# Editing a minibinder against a stress responsive A/B barrel domain

The target was the stress responsive A/B barrel domain from Flavobacteriaceae.

Target sequence: MNKGFIYIFLIFCCSTACQKRTEFHHVLLYTWSEVTETHEKEAFLELFENLPSKIEGLENVSIAKVENSVDGHDVVVDMTFQSKTFLKNYQNHPNHQKIEHLADKIIRDYSYFQYALK

Starting binder: QSLKEQGEAELEKVRSNPNMSDEEKREETQKLLRKYAASVADQPIAQRLVRLLDAAANGDQPPFGVGLTERQFEQILELLQ

The two are predicted to dock like this:
Amino acid sequence: MNKGFIYIFLIFCCSTACQKRTEFHHVLLYTWSEVTETHEKEAFLELFENLPSKIEGLENVSIAKVENSVDGHDVVVDMTFQSKTFLKNYQNHPNHQKIEHLADKIIRDYSYFQYALK
Amino acid sequence: QSLKEQGEAELEKVRSNPNMSDEEKREETQKLLRKYAASVADQPIAQRLVRLLDAAANGDQPPFGVGLTERQFEQILELLQ
Repeated sequence: MNKGFIYIFLIFCCSTACQKRTEFHHVLLYTWSEVTETHEKEAFLELFENLPSKIEGLENVSIAKVENSVDGHDVVVDMTFQSKTFLKNYQNHPNHQKIEHLADKIIRDYSYFQYALK
Repeated sequence: QSLKEQGEAELEKVRSNPNMSDEEKREETQKLLRKYAASVADQPIAQRLVRLLDAAANGDQPPFGVGLTERQFEQILELLQ
């Protein structure tokens, strides 16, 4: 049944794996330091891209270049959690520590905001 | 001596101190950031940086490393006369 495979693929992109509460977004804004090389930017963002497969309750990571920012940010990373309670799974994960260690070397500026969908 | 030059000198004293760990240097640099941000407290960038320090102090996010903290303080220095 070819429709079943389409549903699985589409549902996986949009569905939640567990009991739901309000979908929660943790949105990160980064500015590269002047000395950061392209391969370092790519390695940093790849760490984020790999997180949904490793962290329970993290449904999606979207990464985009910032078109305009009054604060001069270069890139946005939008992390979608099944609910706010799962944010700690990211914060306590060893791969988050890797992200923070690398950020300490290559990031000049950082900002974030969070919101919940109703 | 300008506030910018003064802040740069204070940062260099922290960075070059052989008796401080990286964590101690980060903490002292955060104190410098708060101190000099007060001189430009009406600037949105300064307000945001202080709020980030407050979030870490309140446990809302992990603290930054020393390198990023120094670069954040340098943004304050760029606002000073």

All structures and binding effects here, however plausible, were computed rather than measured.

## Round 1: Ile45Leu, Phe64Leu, Leu68Ile

The binder's Ile45, in helix 3, grazed target Asp71, and its loop residue Phe64 packed on target Tyr110. Leu68, in helix 4, lay against target Ile107 and Arg108, its backbone hydrogen-bonding to Asp104. Together, the edits likely made a better binder, which became the parent.

Leu45 brushed target Asp109, Leu64 stayed on Tyr110, and Ile68 kept the backbone bond while packing on Ala103, Asp104 and Ile107. Binder Gln72 replaced Gln75 in bonding to target Asp109, and binder Pro62 left target Glu100. No single edit could yet be credited.

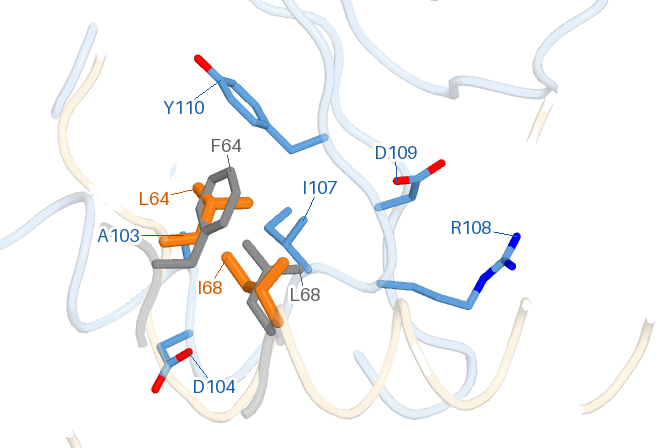
Leu68Ile and Phe64Leu near target Ala103, Asp104, Ile107 and Tyr110, with old side chains gray, new ones orange and target residues blue. Dashes in these pictures mark polar contacts in a single prediction; the text follows the consensus of the predictions, so the two can differ.

## Round 2: Leu64Phe

The parent's Leu64 rested on target Tyr110. For the Leu64Phe variant, expected binding was weaker than the parent's, so leucine stayed.

Phenylalanine packed on the same tyrosine, leaving the difference unexplained by contacts. This reversal did suggest that Phe64Leu had contributed to the earlier gain.

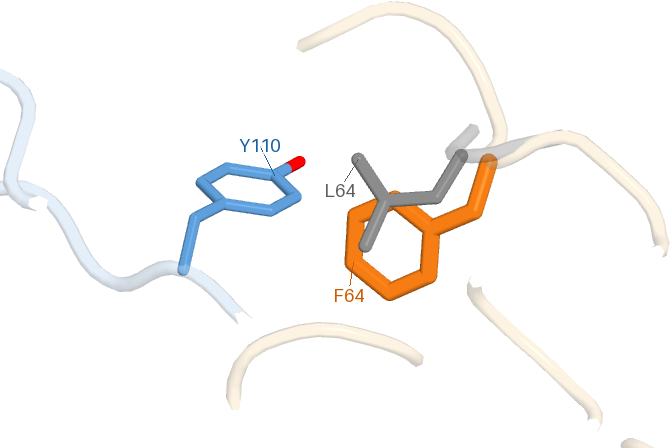
Leu64Phe beside target Tyr110.

## Round 3: Gln75Arg

Gln75, in binder helix 4, packed on target Arg108 and hydrogen-bonded to it, including its backbone. When Gln75Arg was introduced, predicted binding declined sharply, and the edit was dropped.

No reliable pose emerged. The neutral amide may have suited this spot better than a longer, positive side chain beside a target arginine.

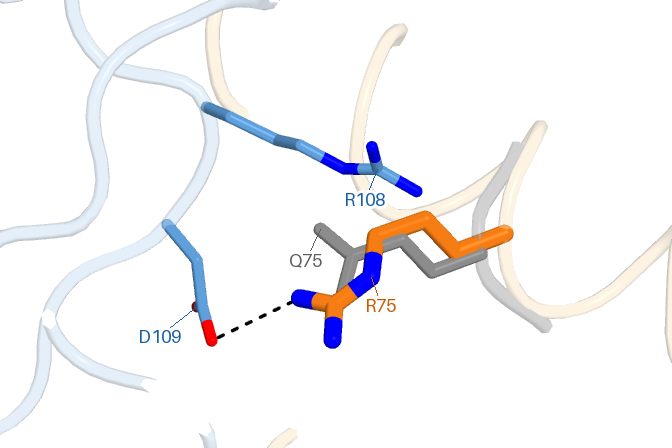
Gln75Arg near target Arg108 and Asp109.

## Round 4: Arg71Gln

The binder's Arg71, also in helix 4, hydrogen-bonded to the backbones of target Asp104 and Ile107 and lay against Arg108. Arg71Gln likely made a far poorer binder than the parent and was discarded.

The variant could not be placed with confidence. Glutamine probably lacked the reach and the multiple donors with which arginine can bridge backbone carbonyls.

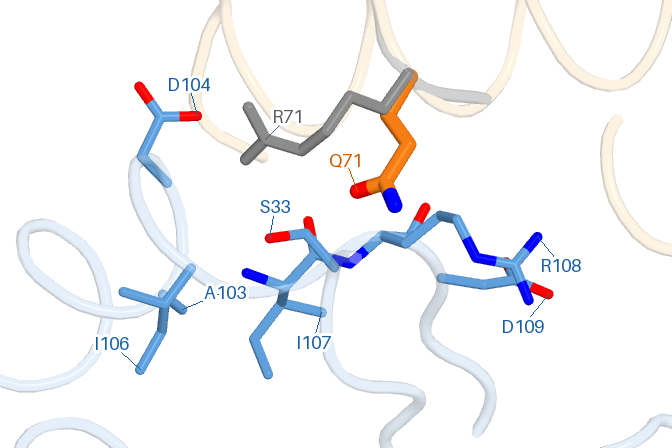
Arg71Gln, laid onto the parent's pose, near target Asp104, Ile107 and Arg108.

## Round 5: Gln61His

The binder's loop residue Gln61 packed on target Tyr112. For the Gln61His variant, expected binding was stronger than the parent's, and it became the new parent.

His61 kept that contact and added both packing and a hydrogen bond with target Tyr110. A flat, polar ring plausibly suited tyrosines, which offer both an aromatic face and a hydroxyl.

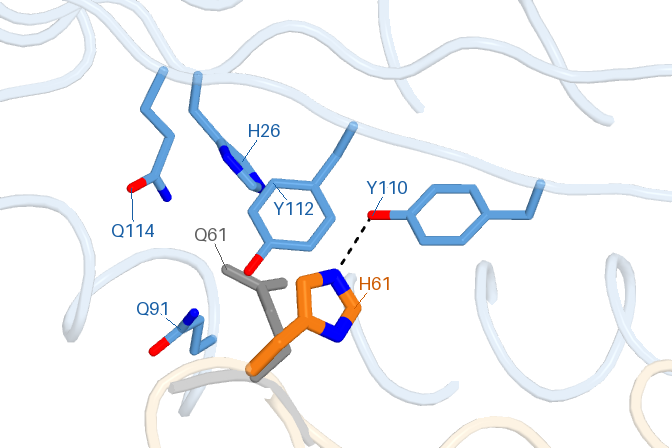
Gln61His with target Tyr110 and Tyr112.

## Round 6: Arg71His

Binder Arg71 still bridged the backbones of target Asp104 and Ile107. With Arg71His introduced, predicted binding fell steeply, so arginine remained.

The complex had no dependable pose. Histidine can donate hydrogen bonds, but was probably too short to span these sites.

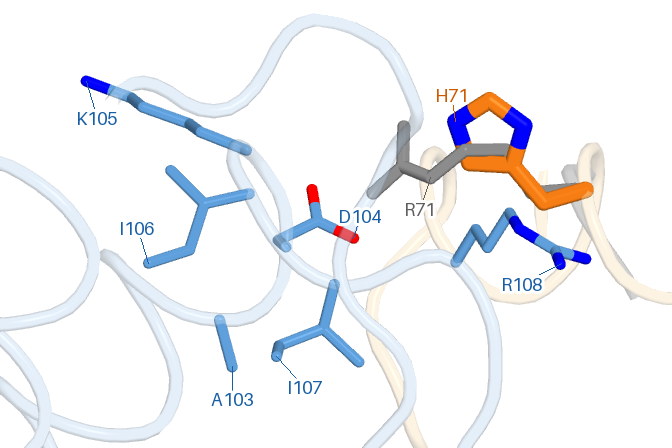
Arg71His near target Asp104, Ile107 and Arg108.

## Round 7: Ala55Leu, Val66Ile, Gln72Ile

Binder Ala55, in helix 3, grazed target Tyr112. In helix 4, Val66's backbone bonded to target Asp104, while Gln72 bonded to target Asp109 and the Tyr110 backbone. The three edits likely made a much poorer binder and were set aside.

The pose was uncertain. Isoleucine could not supply Gln72's side-chain hydrogen bonds, though either other edit might also have hurt.

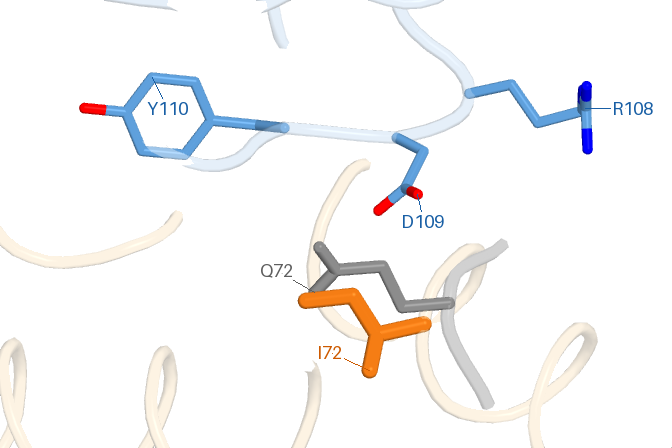
Gln72Ile, laid onto the parent's pose, near target Asp109 and Tyr110.

## Round 8: Arg48Ser, Ala55Trp, Asp60Phe

Arg48, in binder helix 3, formed a salt bridge with target Asp109, bonded to the Tyr110 backbone and packed on Ser111. Binder Ala55 and loop residue Asp60 brushed target Tyr112, with Asp60 also grazing Gln91. Expected binding for this variant was far weaker, and the parent stood.

No trustworthy pose was found. Losing the salt bridge and crowding the interface with two large rings were both possible causes.

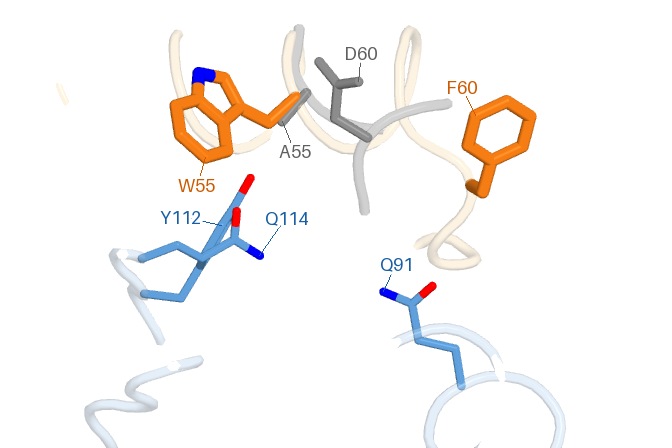
Asp60Phe and Ala55Trp, laid onto the parent's pose, near target Gln91 and Tyr112.

## Round 9: Leu52Ser

Leu52, in binder helix 3, packed on target Tyr110 and Tyr112. When Leu52Ser was introduced, predicted binding dropped greatly, so leucine was kept.

Ser52 made no lasting target contact, and binder Pro62 lost its packing on target Gln91. Small, polar serine apparently could not replace leucine's hydrocarbon surface against the rings.

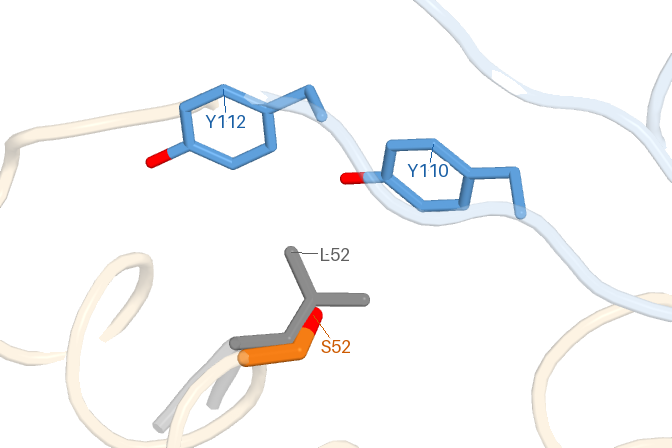
Leu52Ser beside target Tyr110 and Tyr112.

## Round 10: Ile68Ser

Binder Ile68 packed on target Ala103, Asp104 and Ile107, with a backbone bond to Asp104. Ile68Ser likely made a far poorer binder and was not retained.

Its placement was unreliable. Serine could in principle keep the backbone bond, so lost nonpolar packing seemed the likelier cause.

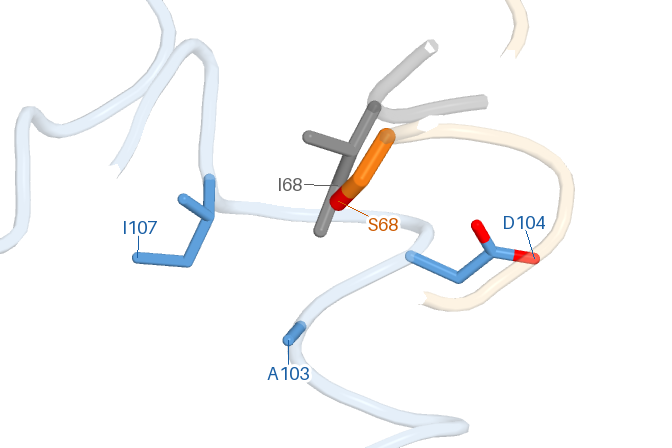
Ile68Ser near target Ala103, Asp104 and Ile107.

## Round 11: Pro62Ser, Pro63Leu, Gln75Ala

In the binder's loop, Pro62 packed on target Gln91 and Pro63 grazed Glu100. Binder Gln75 bonded to the target's Arg108 backbone and lay against Asp109. For this variant, expected binding was much weaker, leaving the parent unchanged.

Ser62 only brushed target Glu100 and Tyr110, Leu63 packed on Glu100, and Ala75 had no stable contact. Binder Ile68 reached target Tyr110, but Gln72 lost its bond to Asp109. A looser loop or the missing hydrogen bonds could have been responsible.

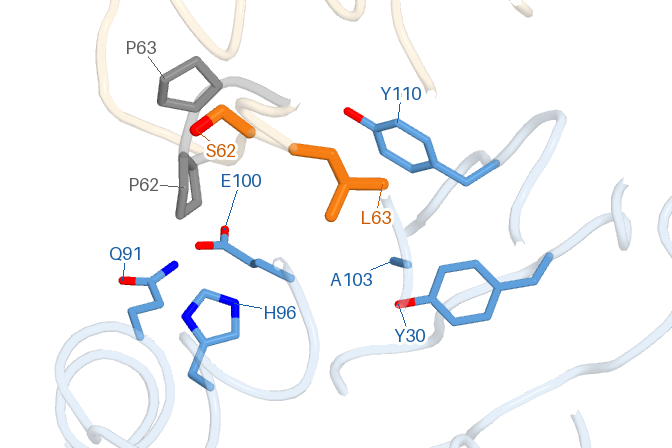
Pro62Ser and Pro63Leu near target Gln91, Glu100 and Tyr110.

## Round 12: Arg48Gln, Leu64Ala, Val66Tyr

Binder Arg48 paired with target Asp109, Leu64 packed on Tyr110, and Val66's backbone bonded to Asp104. With these edits introduced, predicted binding declined heavily, and none was kept.

Gln48 merely skimmed target His73, Tyr110 and Ser111. Ala64 still packed on target Tyr110, but Tyr66 only grazed Asp104. Binder His61 lost its bond to target Tyr110, and Gln75 traded its Arg108 backbone bond for one to Asp109. The missing salt bridge was one plausible cause among several.

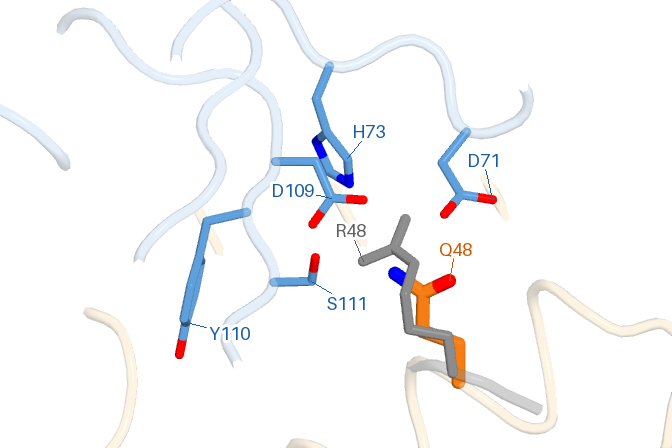
Arg48Gln near target His73, Asp109, Tyr110 and Ser111.

## Round 13: Arg71Lys

The parent's Arg71 held the backbones of target Asp104 and Ile107. Arg71Lys likely made a much poorer binder, and arginine again stayed.

No convincing pose resulted. Since lysine preserved the charge, the three replacements together pointed to arginine's reach and broad, hydrogen-donating guanidinium group.

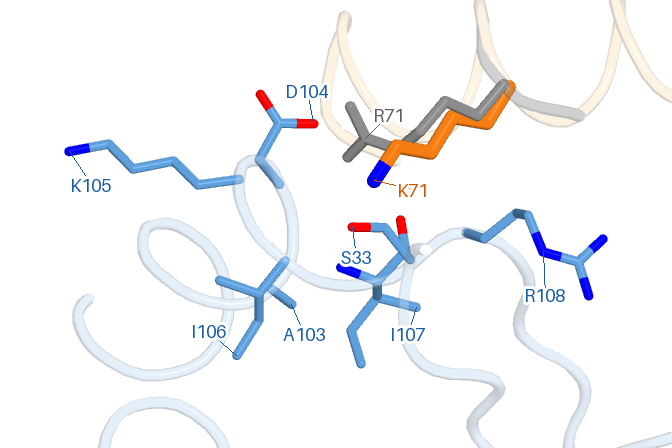
Arg71Lys, laid onto the parent's pose, near target Asp104, Ile107 and Arg108.

## Round 14: Gln72Phe

Binder Gln72 hydrogen-bonded to target Asp109 and the Tyr110 backbone. For Gln72Phe, expected binding was far weaker than the parent's, and the edit was abandoned.

The pose was again doubtful. Like isoleucine earlier, phenylalanine offered these polar groups no partner, which probably mattered.

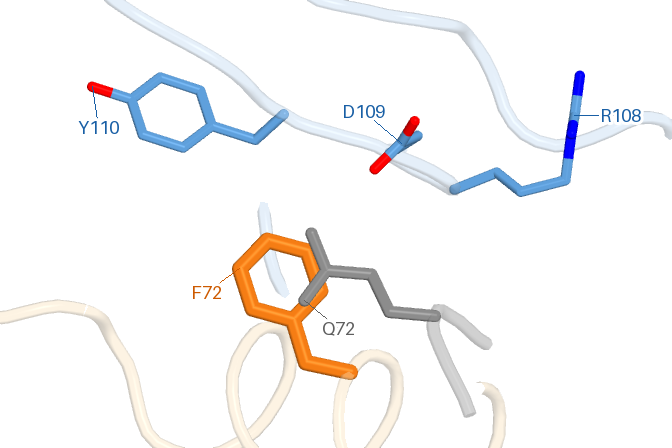
Gln72Phe near target Arg108, Asp109 and Tyr110.

## Round 15: Leu52Lys, Ile68Trp, Gln75Tyr

Binder Leu52 touched target Tyr110 and Tyr112, Ile68 covered Ala103, Asp104 and Ile107, and Gln75 bonded to the Arg108 backbone. When all three were replaced, predicted binding fell markedly, so the parent remained.

Lys52 gained a salt bridge with target Asp109 and a bond to the Tyr110 backbone, but left Tyr112. Trp68 kept its backbone bond while shifting its packing to target Tyr110, and Tyr75 lay on Arg108 without bonding. Binder Arg48, Pro62 and Arg71 also lost packing. The new bonds apparently could not offset these losses.

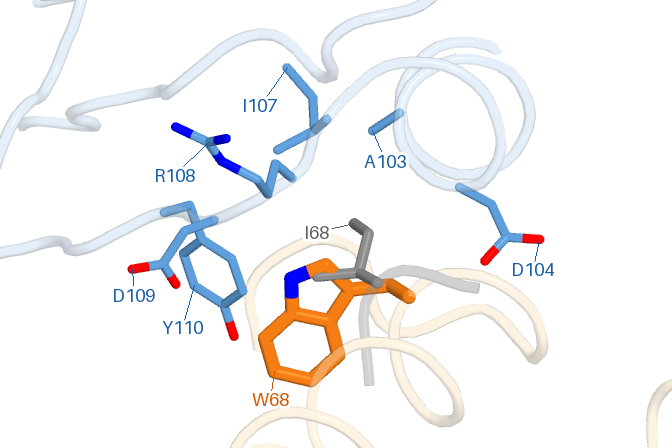
Ile68Trp near target Ala103, Asp104, Ile107 and Tyr110.

## Round 16: Leu64Gln, Gly67Asp, Ile68Leu

Binder Leu64 packed on target Tyr110. The backbones of Gly67, in helix 4, and Ile68 bonded to target Asp104, with Ile68 also covering Ala103 and Ile107. These edits likely made a far poorer binder and were not carried forward.

Gln64 swapped packing for a hydrogen bond to target Tyr110, which binder His61 no longer contacted. Leu68 packed on target Ile107, Arg108 and Tyr110. Both backbone bonds survived, but Asp67 brought negative charge close to target Asp104. Repulsion may have contributed, though it was not tested alone.

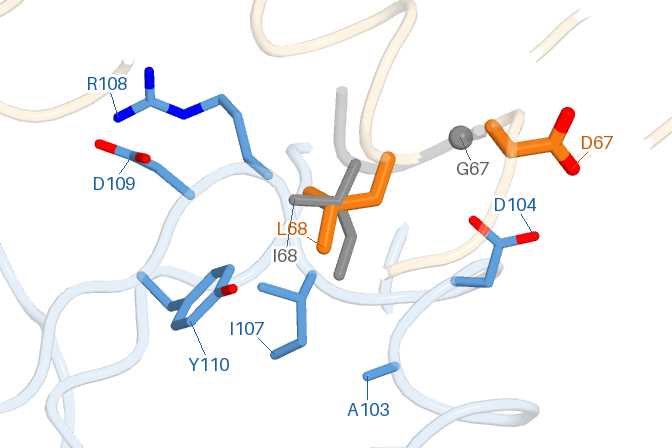
Ile68Leu and Gly67Asp near target Asp104, Ile107, Arg108 and Tyr110.

## Round 17: Pro63Gly

The binder's Pro63 only grazed target Glu100. For Pro63Gly, expected binding was much weaker than the parent's, so proline stayed.

No secure pose emerged, and so light a contact hardly explained the loss. Proline may have stiffened the loop carrying binder His61 and Leu64.

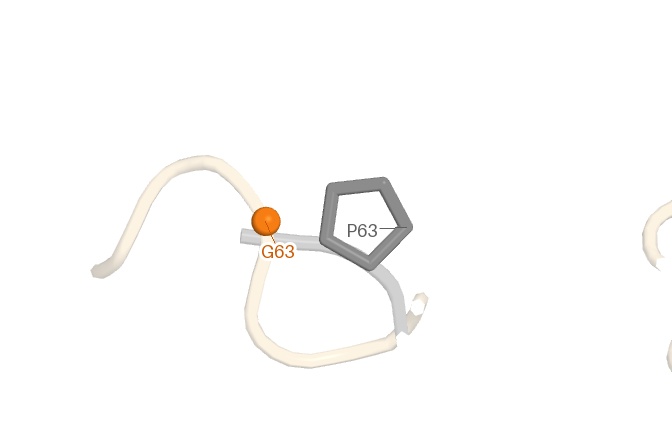
Pro63Gly, laid onto the parent's pose, with no target residue close enough to be drawn.

## The final design and what this target wants

The best design came from round 5 and carried Ile45Leu, Gln61His, Phe64Leu and Leu68Ile. It had a confidently modelled interface and far better predicted binding than the start.

Final binder: QSLKEQGEAELEKVRSNPNMSDEEKREETQKLLRKYAASVADQPLAQRLVRLLDAAANGDHPPLGVGITERQFEQILELLQ

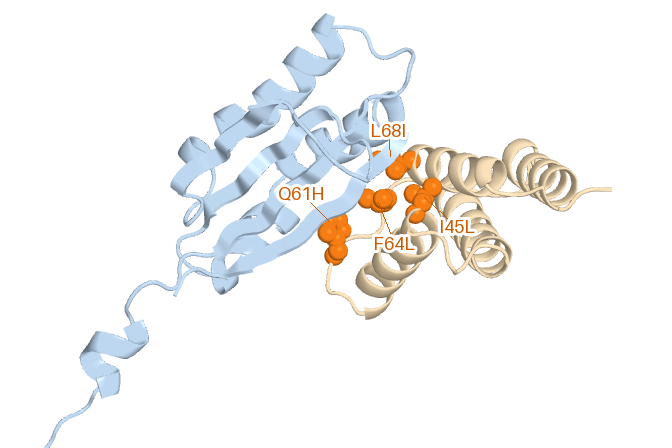
The final complex, with the target pale blue, the binder pale orange and side chains that differ from the start as orange spheres.

The predictions favored covering target Tyr110 and Tyr112 with leucine at binder position 52 and histidine at 61, plus leucine rather than phenylalanine at 64 against Tyr110. Binder Ile68 supplied nonpolar packing on target Ala103 and Ile107, while the backbone at binder positions 66 to 68 bonded to target Asp104.

Along the target's strand from Arg108 to Tyr110 and the backbone just before it, they favored precise polar partners: arginine at binder position 71 and glutamines at 72 and 75. Binder Arg48's salt bridge to target Asp109 also appeared worth keeping, although it was never edited alone.

The predictions argued against replacing binder Arg71 even with lysine, shrinking Leu52 or Ile68 to serine, putting nonpolar groups at 72 or arginine at 75, and swapping Pro63 for glycine. More tentatively, they discouraged bulky rings at binder positions 55, 60 and 68, and negative charge beside target Asp104.